# Editing a nanobody against an osmotin-like protein

The target is an osmotin-like protein from flowering plants (Mesangiospermae), possibly a single domain of it: MAKTTSPLTAVSLVDGFNVPMTVTPHEGKGQCPVVGCRADLLATCPERLQLRSPHGHGPVIACKSGCEAFGTDELCCRNHYNSPQTCRASSYSEFFKHSCPSTFTYAHDNPSLMHECSSPRELKVIFCH

The starting binder is a nanobody (VHH) of 122 residues: QVQLVESGGGLVQAGGSLRLSCAASGSSLTLISMGWYRQAPGKQRELVAVINKRGTTTYADSVEGRSTISSDNAKNTVYLQLSSLKPEDTAVYYCNALYLDPSRGGDLYSYWGQGTQVTVSS

Backbone model:
């Protein structure tokens, strides 16, 4: 028997994107929406966020977050930017948010994106829609 | 600079409807998508709905089935129709637009309107 109290489900793009993915809880209690991102963000990834394989010569294999691409305290919500009042959405996090609204797109994103879904009989994960 | 002007907010009874409009000024930048966010007192701003230049729409779960976003490209305007309004929909609604500068590596620019208040009384 698995111990389940109030497991939290969320999908995060804080570290970027490589493939579409959704998570569907079945027969859970509470807030059990489908979460994740169906969009193929590699196709529309801005050049400044692109990760190409190998060593920058090949196809785009990931779309980096602003934090991963630039590493600033503001984009990573570090140091003086480590609170909801000091760390705000950026144009980079909004790129992800506009396509995938049910995901965290920066470190201090809205906590209501975390769902309390208890005792699902199944968590169905689909990649590459 | 892109300017976004919202309109259509106001006071409405629970169960009612409102149509919000957002007009964008012209720009040499490439529009990627436009949308609506909202911020209730004491809460963080949250996405409501987005429409991209191909007409693909995306909705937050909290308004799915009760909202419709559409665009009029000739007027550079996006609309949000809200129906079956609830007191928890009370918030300032902000228009947002995301643009790409195709020059020099393609930077992203985000623009926001001043917001329009929607108040749903019970």
């Amino acid at each position: 028997m698995a111990k389940t109290t109030s497991p939290l489900t969320a999908v995060s793009l804080v570290d970027g994107f490589n493939v579409p993915m959704t998570v569907t809880p079945h027969e859970g209690k509470g807030q059990c929406p489908v979460v994740g991102c169906r969009a193929d963000l590699l196709a529309t990834c801005p050049e400044r966020l692109q990760l190409r394989s190998p060593h920058g010569h090949g196809p785009v294999i990931a779309c980096k977050s602003g934090c991963e691409a630039f590493g600033t305290d503001e984009l990573c919500c570090r140091n003086h930017y480590n609170s909801p009042q000091t760390c705000r959405a950026s144009s980079y996090s909004e790129f992800f948010k506009h396509s995938c609204p049910s995901t965290f797109t920066y470190a201090h994103d809205n906590p209501s994106l975390m769902h309390e879904c208890s005792s699902p009989r199944e968590l169905k994960v689909i990649f590459c829609h | 600079q892109v300017q976004l002007v919202e309109s259509g907010g106001g006071l409405v009874q629970a169960g009612g409807s409102l149509r919000l409009s957002c007009a964008a000024s012209g720009s040499s930048l490439t529009l990627i998508s436009m949308g609506w966010y909202r911020q209730a007192p004491g809460k963080q701003r949250e996405l409501v709905a987005v429409i991209n230049k191909r007409g693909t729409t995306t909705y937050a779960d909290s308004v799915e089935g009760r909202s419709t976003i559409s665009s009029d490209n000739a007027k550079n305007t996006v609309y949000l129709q809200l129906s079956s309004l609830k007191p928890e929909d009370t918030a300032v609604y902000y228009c947002n637009a995301l643009y790409l500068d195709p020059s020099r590596g393609g930077d992203l620019y985000s623009y926001w309107g001043q917001g329009t208040q929607v108040t749903v009384s019970s």

The site is mostly helical, taking in target residues between A43 and R48 and between S91 and S99, with P46, P101 and N110 in loops. The binder's CDR3 lies against target R48 and S91 through F95, while CDR1, CDR2 and framework residues gather around target H98.

All structures and binding effects here are computational predictions, with no experimental measurements behind them. Numbering is sequential along each chain, not an antibody scheme. Every edit is in the binder and is made on the best design so far, called the parent.

## Variant 1

Q: Binder N96 hydrogen-bonds to target H98, and binder S110 rests on target S91 and bonds to E94. Binder L100 and G106 graze target P46 and R48, respectively. What does N96T/L100M/G106R/S110Y do?

A: It is predicted to bind far worse, with no reliable placement on the target. Disturbing both polar contacts may be responsible, but no edit is isolated.

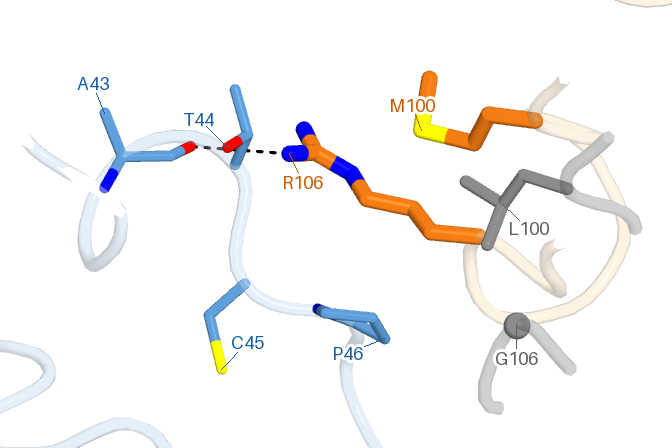
Binder G106R and L100M near target A43, T44, C45 and P46, with old side chains gray, new ones orange and target residues blue. The close-ups each come from a single predicted structure, whose polar contacts are dashed; the text goes by what most predictions agree on, which may be fewer bonds.

## Variant 2

Q: Binder L98 lies against target S91 and F95, and binder L108 against target P46, S91, Y92 and F95. Binder S110 meets target S91 and E94, and binder Y59 brushes target P101. How does Y59F/L98G/L108E/S110N fare?

A: Predicted binding is far worse, and the complex is uncertain. Removing one leucine and putting a charge in place of the other probably spoils the hydrophobic cover over target F95.

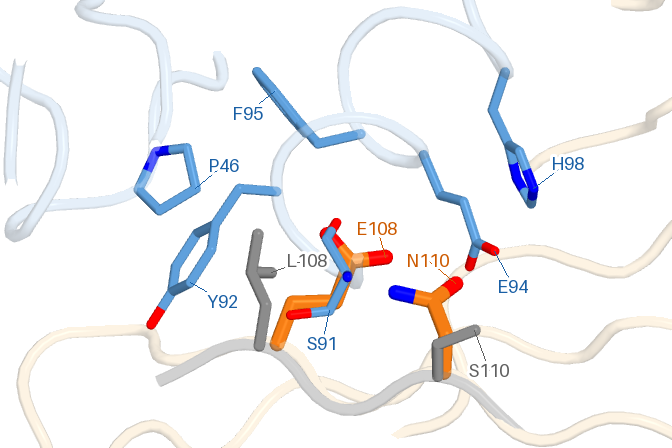
L108E and S110N, laid onto the parent's pose, beside target P46, S91, Y92, E94, F95 and H98.

## Variant 3

Q: N96R/L108F enlarges both the binder's hydrogen-bond partner for target H98 and its leucine among target P46, Y92 and F95. What follows?

A: The variant is predicted to bind far worse and finds no convincing pose. Phenylalanine keeps the hydrophobic character, but its rigid ring or the long arginine may not fit.

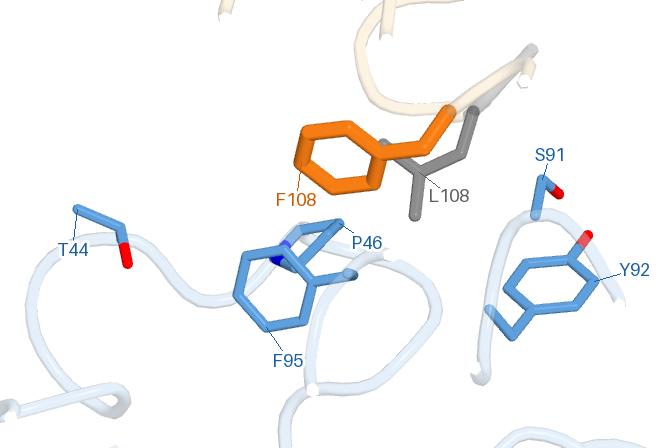
L108F, laid onto the parent's pose, among target T44, P46, S91, Y92 and F95.

## Variant 4

Q: Y59V/N96G shrinks a binder residue that brushes target P101 and one that bonds to target H98. What is the effect?

A: Far worse binding is predicted, without a dependable pose. Glycine leaves no side chain to meet the target helix, a plausible cause, though Y59V could contribute.

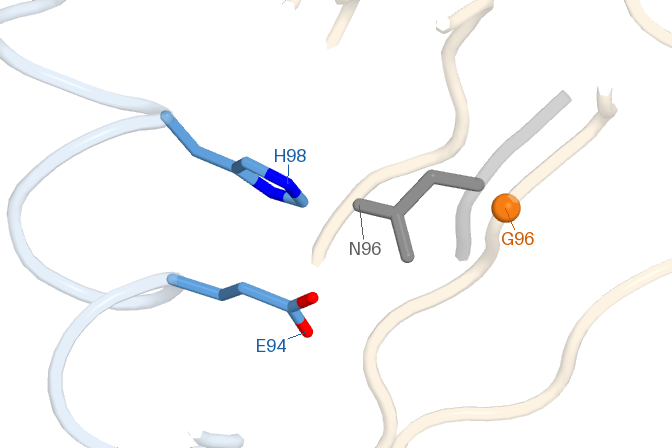
N96G beside target E94 and H98.

## Variant 5

Q: Binder L98 contacts target S91 and F95, while binder G105 just reaches target E47 and R48. What comes of L98Y/G105V?

A: It is predicted to bind far worse, and its position is unresolved. Tyrosine may be too bulky against the helix, or valine may restrict the CDR3 loop.

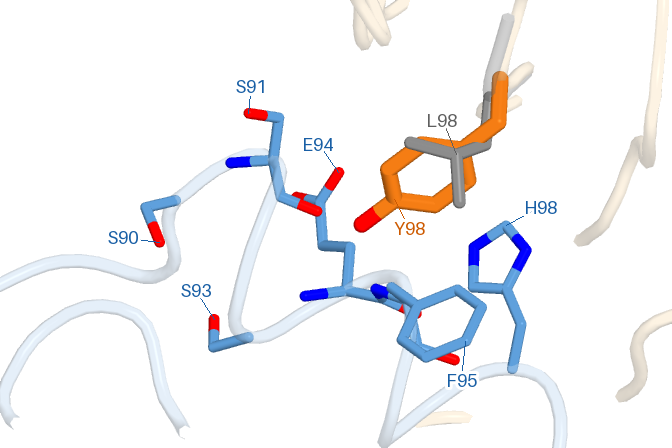
L98Y, laid onto the parent's pose, near target S90, S91, S93, E94, F95 and H98.

## Variant 6

Q: Binder S33 hydrogen-bonds to target H98, and binder L98 sits on target S91 and F95. Where does S33D/L98I lead?

A: Binding is predicted to be far worse, with no trustworthy pose. Aspartate may be costly to bury near target E94, and isoleucine, branching closer to the backbone, may not fill leucine's place.

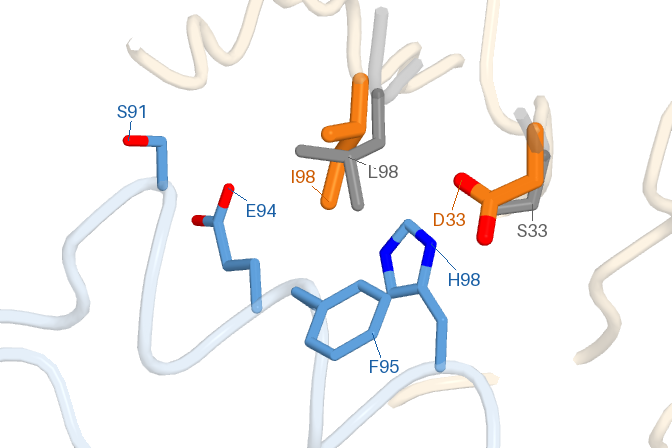
L98I and S33D with target S91, E94, F95 and H98.

## Variant 7

Q: Neither binder R54 nor R104 keeps up a contact with the target. What does R54K/R104E do?

A: It is predicted to bind better and becomes the parent. Neither new side chain holds a contact, although binder L98 now also touches target E94. Less positive charge in the loop near target R48 might help, but the contacts do not explain the gain.

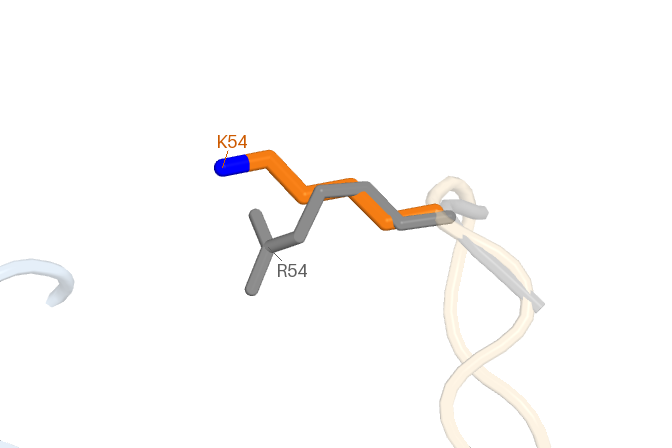
R54K, with no target residue close enough to be drawn.

## Variant 8

Q: In this parent, binder S33 bonds to target H98 and binder S110 leans on target S91. What about S33E/S110T?

A: The prediction is far worse binding, with no settled pose. Glutamate is the second acid tried at 33, suggesting that charge or size is unwelcome there, though threonine may also crowd the helix.

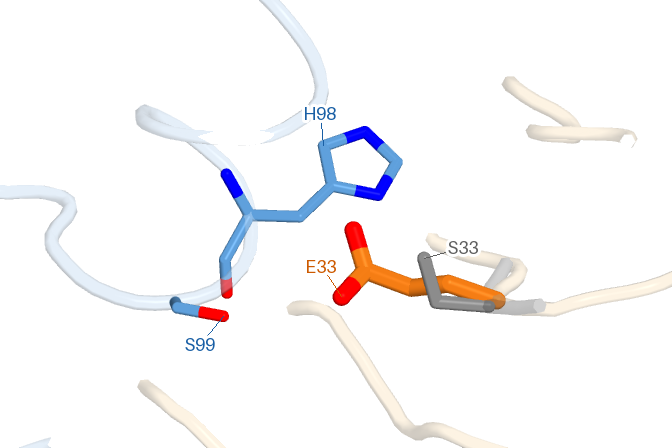
S33E, laid onto the parent's pose, beside target H98 and S99.

## Variant 9

Q: Binder L98 touches target S91, E94 and F95, and binder S110 touches target S91. How does L98M/S110K compare?

A: It is predicted to bind far worse and cannot be placed reliably. Lysine could in principle pair with target E94, but these longer, more flexible side chains may fit the surface poorly.

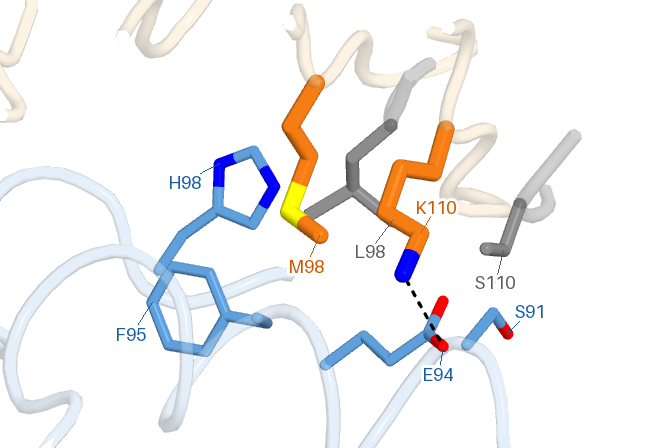
L98M and S110K near target S91, E94, F95 and H98.

## Variant 10

Q: Binder I32 has no lasting contact, and binder N96 bonds to target H98. Binder G105 and G106 skim target R48, with G106 also near target P46. What happens with I32Q/N96H/G105R/G106N?

A: Better binding is predicted, so this is the new parent. Binder H96 lies against target E94 and hydrogen-bonds to it, binder N106 bonds to target E47, and binder Q32 grazes target T44 and F95. Binder R105 presses on target R48 despite their like charges.

Binder Y37 moves its hydrogen bond from target E94 to H98, and binder L47 and T58 close in on that histidine. Binder Q44 and L47 lose contact with target N110 and P101, respectively. New polar partners for the target's glutamates plausibly help, but the edits share the credit.

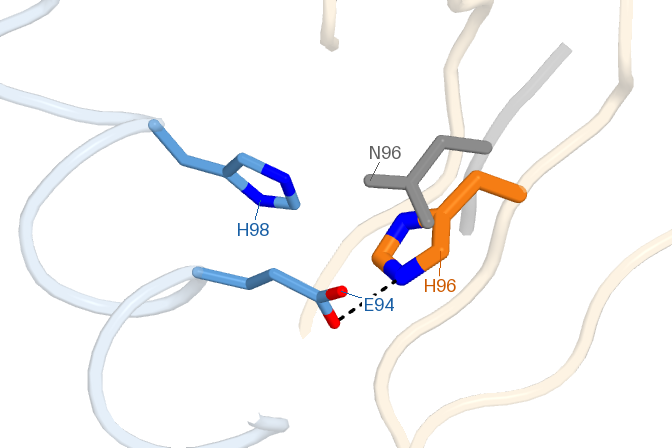
N96H beside target E94 and H98.

## Variant 11

Q: Binder S33 bonds to target H98, binder Y59 brushes target P101, binder L98 covers target S91, E94 and H98, and binder R105 meets target R48. What does S33R/Y59K/L98P/R105Y bring?

A: This variant is predicted to bind far worse, lacking any credible pose. Proline may distort the base of CDR3, and arginine may overfill the space at 33.

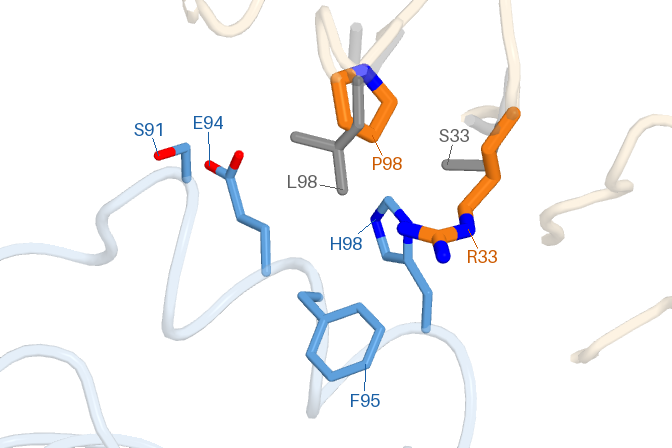
L98P and S33R, laid onto the parent's pose, near target S91, E94, F95 and H98.

## Variant 12

Q: Binder H96 rests on and bonds to target E94, while binder E104 lightly touches target R48. How does H96L/E104Q fare?

A: It is predicted to bind worse. Binder L96 still touches target E94 but cannot hydrogen-bond to it, and binder Q104 makes no stable contact. Binder Y37 takes up a bond to target E94, while binder L47 and T58 leave target H98, with L47 returning to target P101. Leucine seems a poorer partner for an acid, though losing the charge at 104 may also matter.

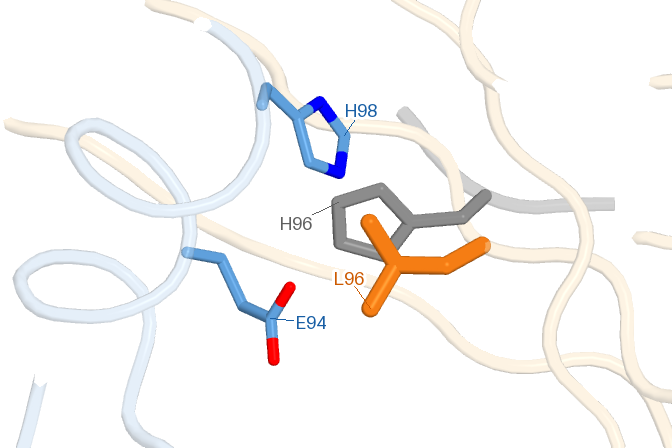
H96L beside target E94 and H98.

## Variant 13

Q: Binder K53 and L100 make no consistent contact in this parent. What is the result of K53F/L100I?

A: It is predicted to bind better and takes over as the parent. Binder F53 settles against target T44, and binder I100 grazes target P46. Binder Q32 now bonds to the backbone of target T44 and lies on F95, and binder Q44 bonds to target N110. Binder Y37 loses its bond to target H98, and binder R105 eases off target R48. The aromatic ring may extend the interface by covering the threonine's methyl group, although neither edit is tested alone.

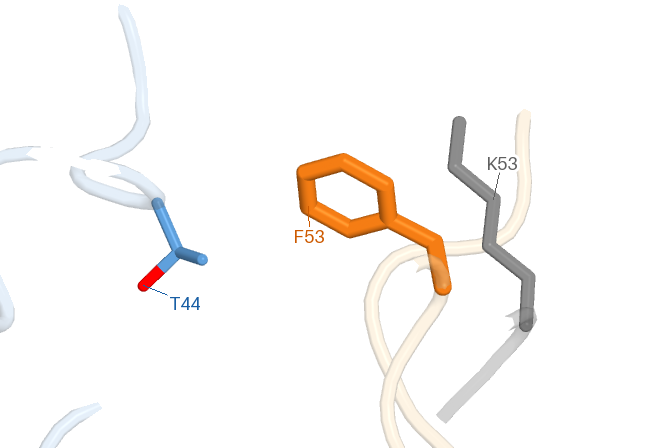
K53F beside target T44.

## Variant 14

Q: Binder Q32 bonds to the backbone of target T44 and touches F95, while binder V50 sits against target H98. What follows from Q32W/V50K?

A: Far worse binding is predicted, and the pose becomes unreliable. Tryptophan is unlikely to reproduce glutamine's bond, and lysine puts a charge at a nonpolar contact. Either could be responsible.

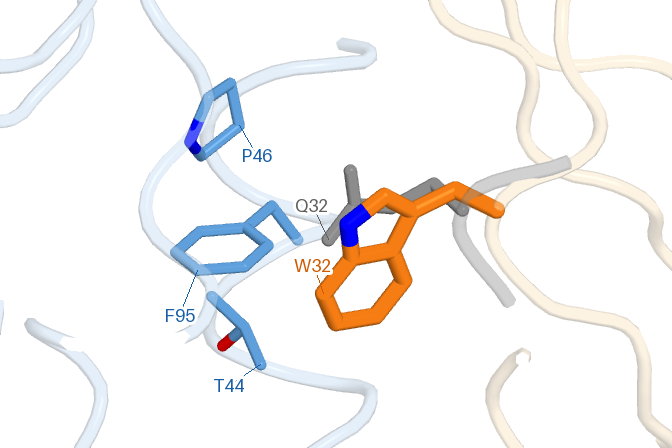
Q32W, laid onto the parent's pose, near target T44, P46 and F95.

## Variant 15

Q: Binder K54 now rests on target T44. Binder T58 bonds to the backbone of target H98 and touches S99 and P101. What does K54Q/T58I do?

A: It is predicted to bind far worse. Binder I58 keeps only the contact with target P101, binder Q54 leaves target T44, and binder Q32 slips off target F95. Isoleucine lacks threonine's hydroxyl, so the missing backbone bond probably accounts for part of the loss.

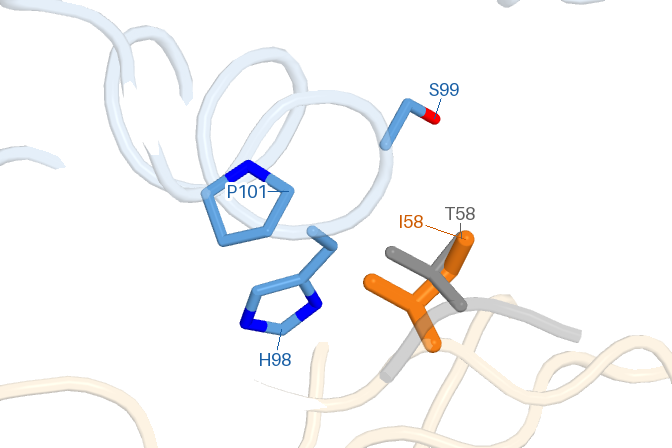
T58I beside target H98, S99 and P101.

## Variant 16

Q: Binder R105 sits near the like charge of target R48. Binder D107 forms a salt bridge with that arginine and a hydrogen bond with target Y92. How does R105H/D107S turn out?

A: Predicted binding is worse. Binder S107 hydrogen-bonds to target R48, but the salt bridge and the bond to target Y92 are gone, and binder H105 only skims target E47 and R48. Binder Q32 and L108 lose target F95 and P46, respectively. Any relief from repulsion apparently fails to repay the loss of the aspartate.

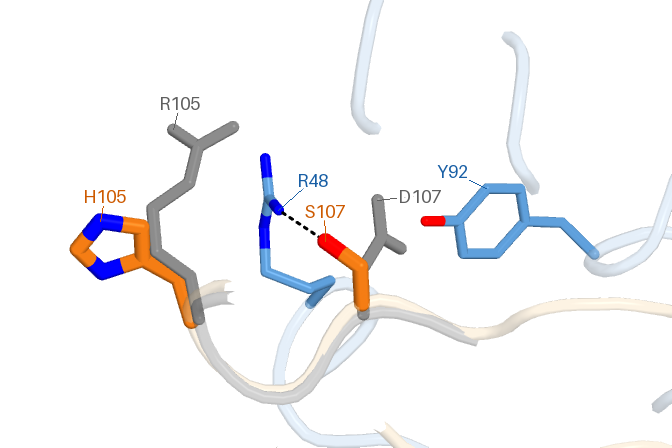
D107S and R105H with target R48 and Y92.

## Variant 17

Q: Binder N52 grazes target T44, and binder L98 spans target S91, E94, F95 and H98. Binder R105 and D107 face target R48, with D107 also bonded to target Y92. What about N52D/L98P/R105N/D107S?

A: It is predicted to bind far worse, with no well-defined complex. Variant 16 kept a pose with D107S, so suspicion falls on the other edits, especially the proline.

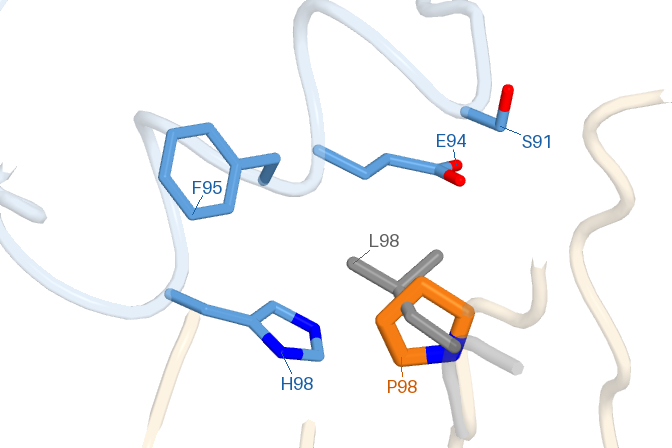
L98P, laid onto the parent's pose, against target S91, E94, F95 and H98.

## Variant 18

Q: Binder S28 has no regular contact, and binder F53 covers target T44. Binder T58 meets target H98, S99 and P101, and binder H96 bonds to target E94 and H98. What comes of S28G/F53S/T58E/H96N?

A: Binding is predicted to be far worse. Binder G28 and S53 hold no contact, binder E58 keeps only target P101, and binder N96 bonds only to target H98. Binder Q32 loses target T44 and F95, and binder Q44 its bond to target N110. New contacts from binder W112 to target E94 and binder S33 to target H98 seem too little to offset these losses.

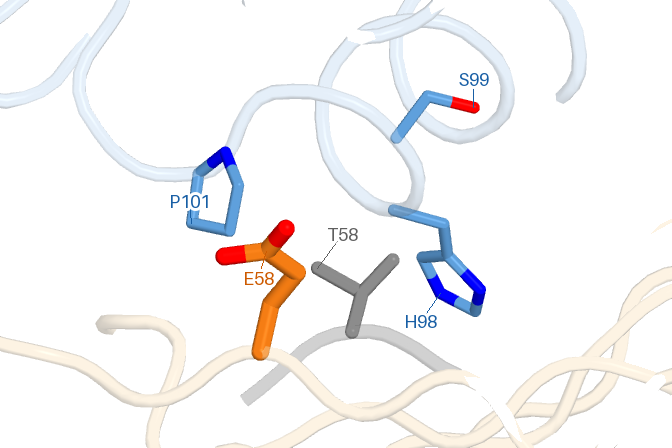
T58E beside target H98, S99 and P101.

## The best design and what the predictions favor

Variant 13 is the best overall, carrying I32Q/K53F/R54K/N96H/L100I/R104E/G105R/G106N. Its modelled interface is confident, and it is predicted to bind far better than the start.

Its sequence is: QVQLVESGGGLVQAGGSLRLSCAASGSSLTLQSMGWYRQAPGKQRELVAVINFKGTTTYADSVEGRSTISSDNAKNTVYLQLSSLKPEDTAVYYCHALYIDPSERNDLYSYWGQGTQVTVSS

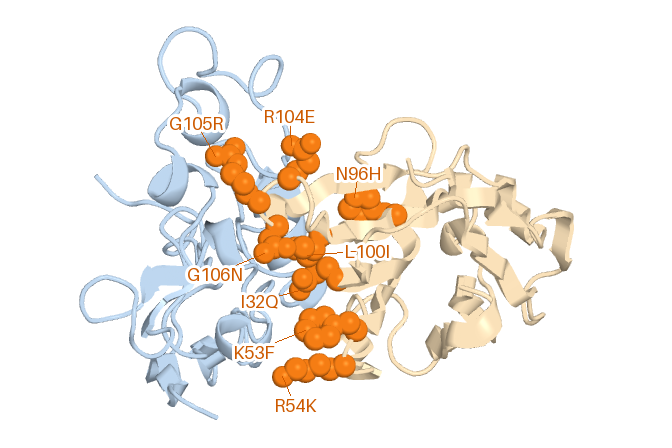
The final complex, with the target pale blue, the binder pale orange and side chains that differ from the start as orange spheres.

Because edits always came in groups, preferences at single positions are inferences. At the center, the predictions favor leucines at binder 98 and 108, covering target S91, Y92 and F95 between them. Small serines suit binder 33 and 110, and histidine at binder 96 can hydrogen-bond to both target E94 and H98. Binder Y37, L47 and V50 surround target H98, while the hydroxyl of binder T58 reaches its backbone.

At the other end of the site, they favor aspartate at binder 107 for target R48 and Y92, and asparagine at binder 106 for target E47. Target T44 takes a backbone bond from binder Q32 and cover from binder F53 and K54.

The predictions argue against replacing either central leucine, even conservatively, against charge at binder 33 or 50 and extra bulk at binder 110, and against giving up the hydroxyl at binder 58 or the acid at binder 107. The modelled gains come with that core intact, mostly through edits around its rim.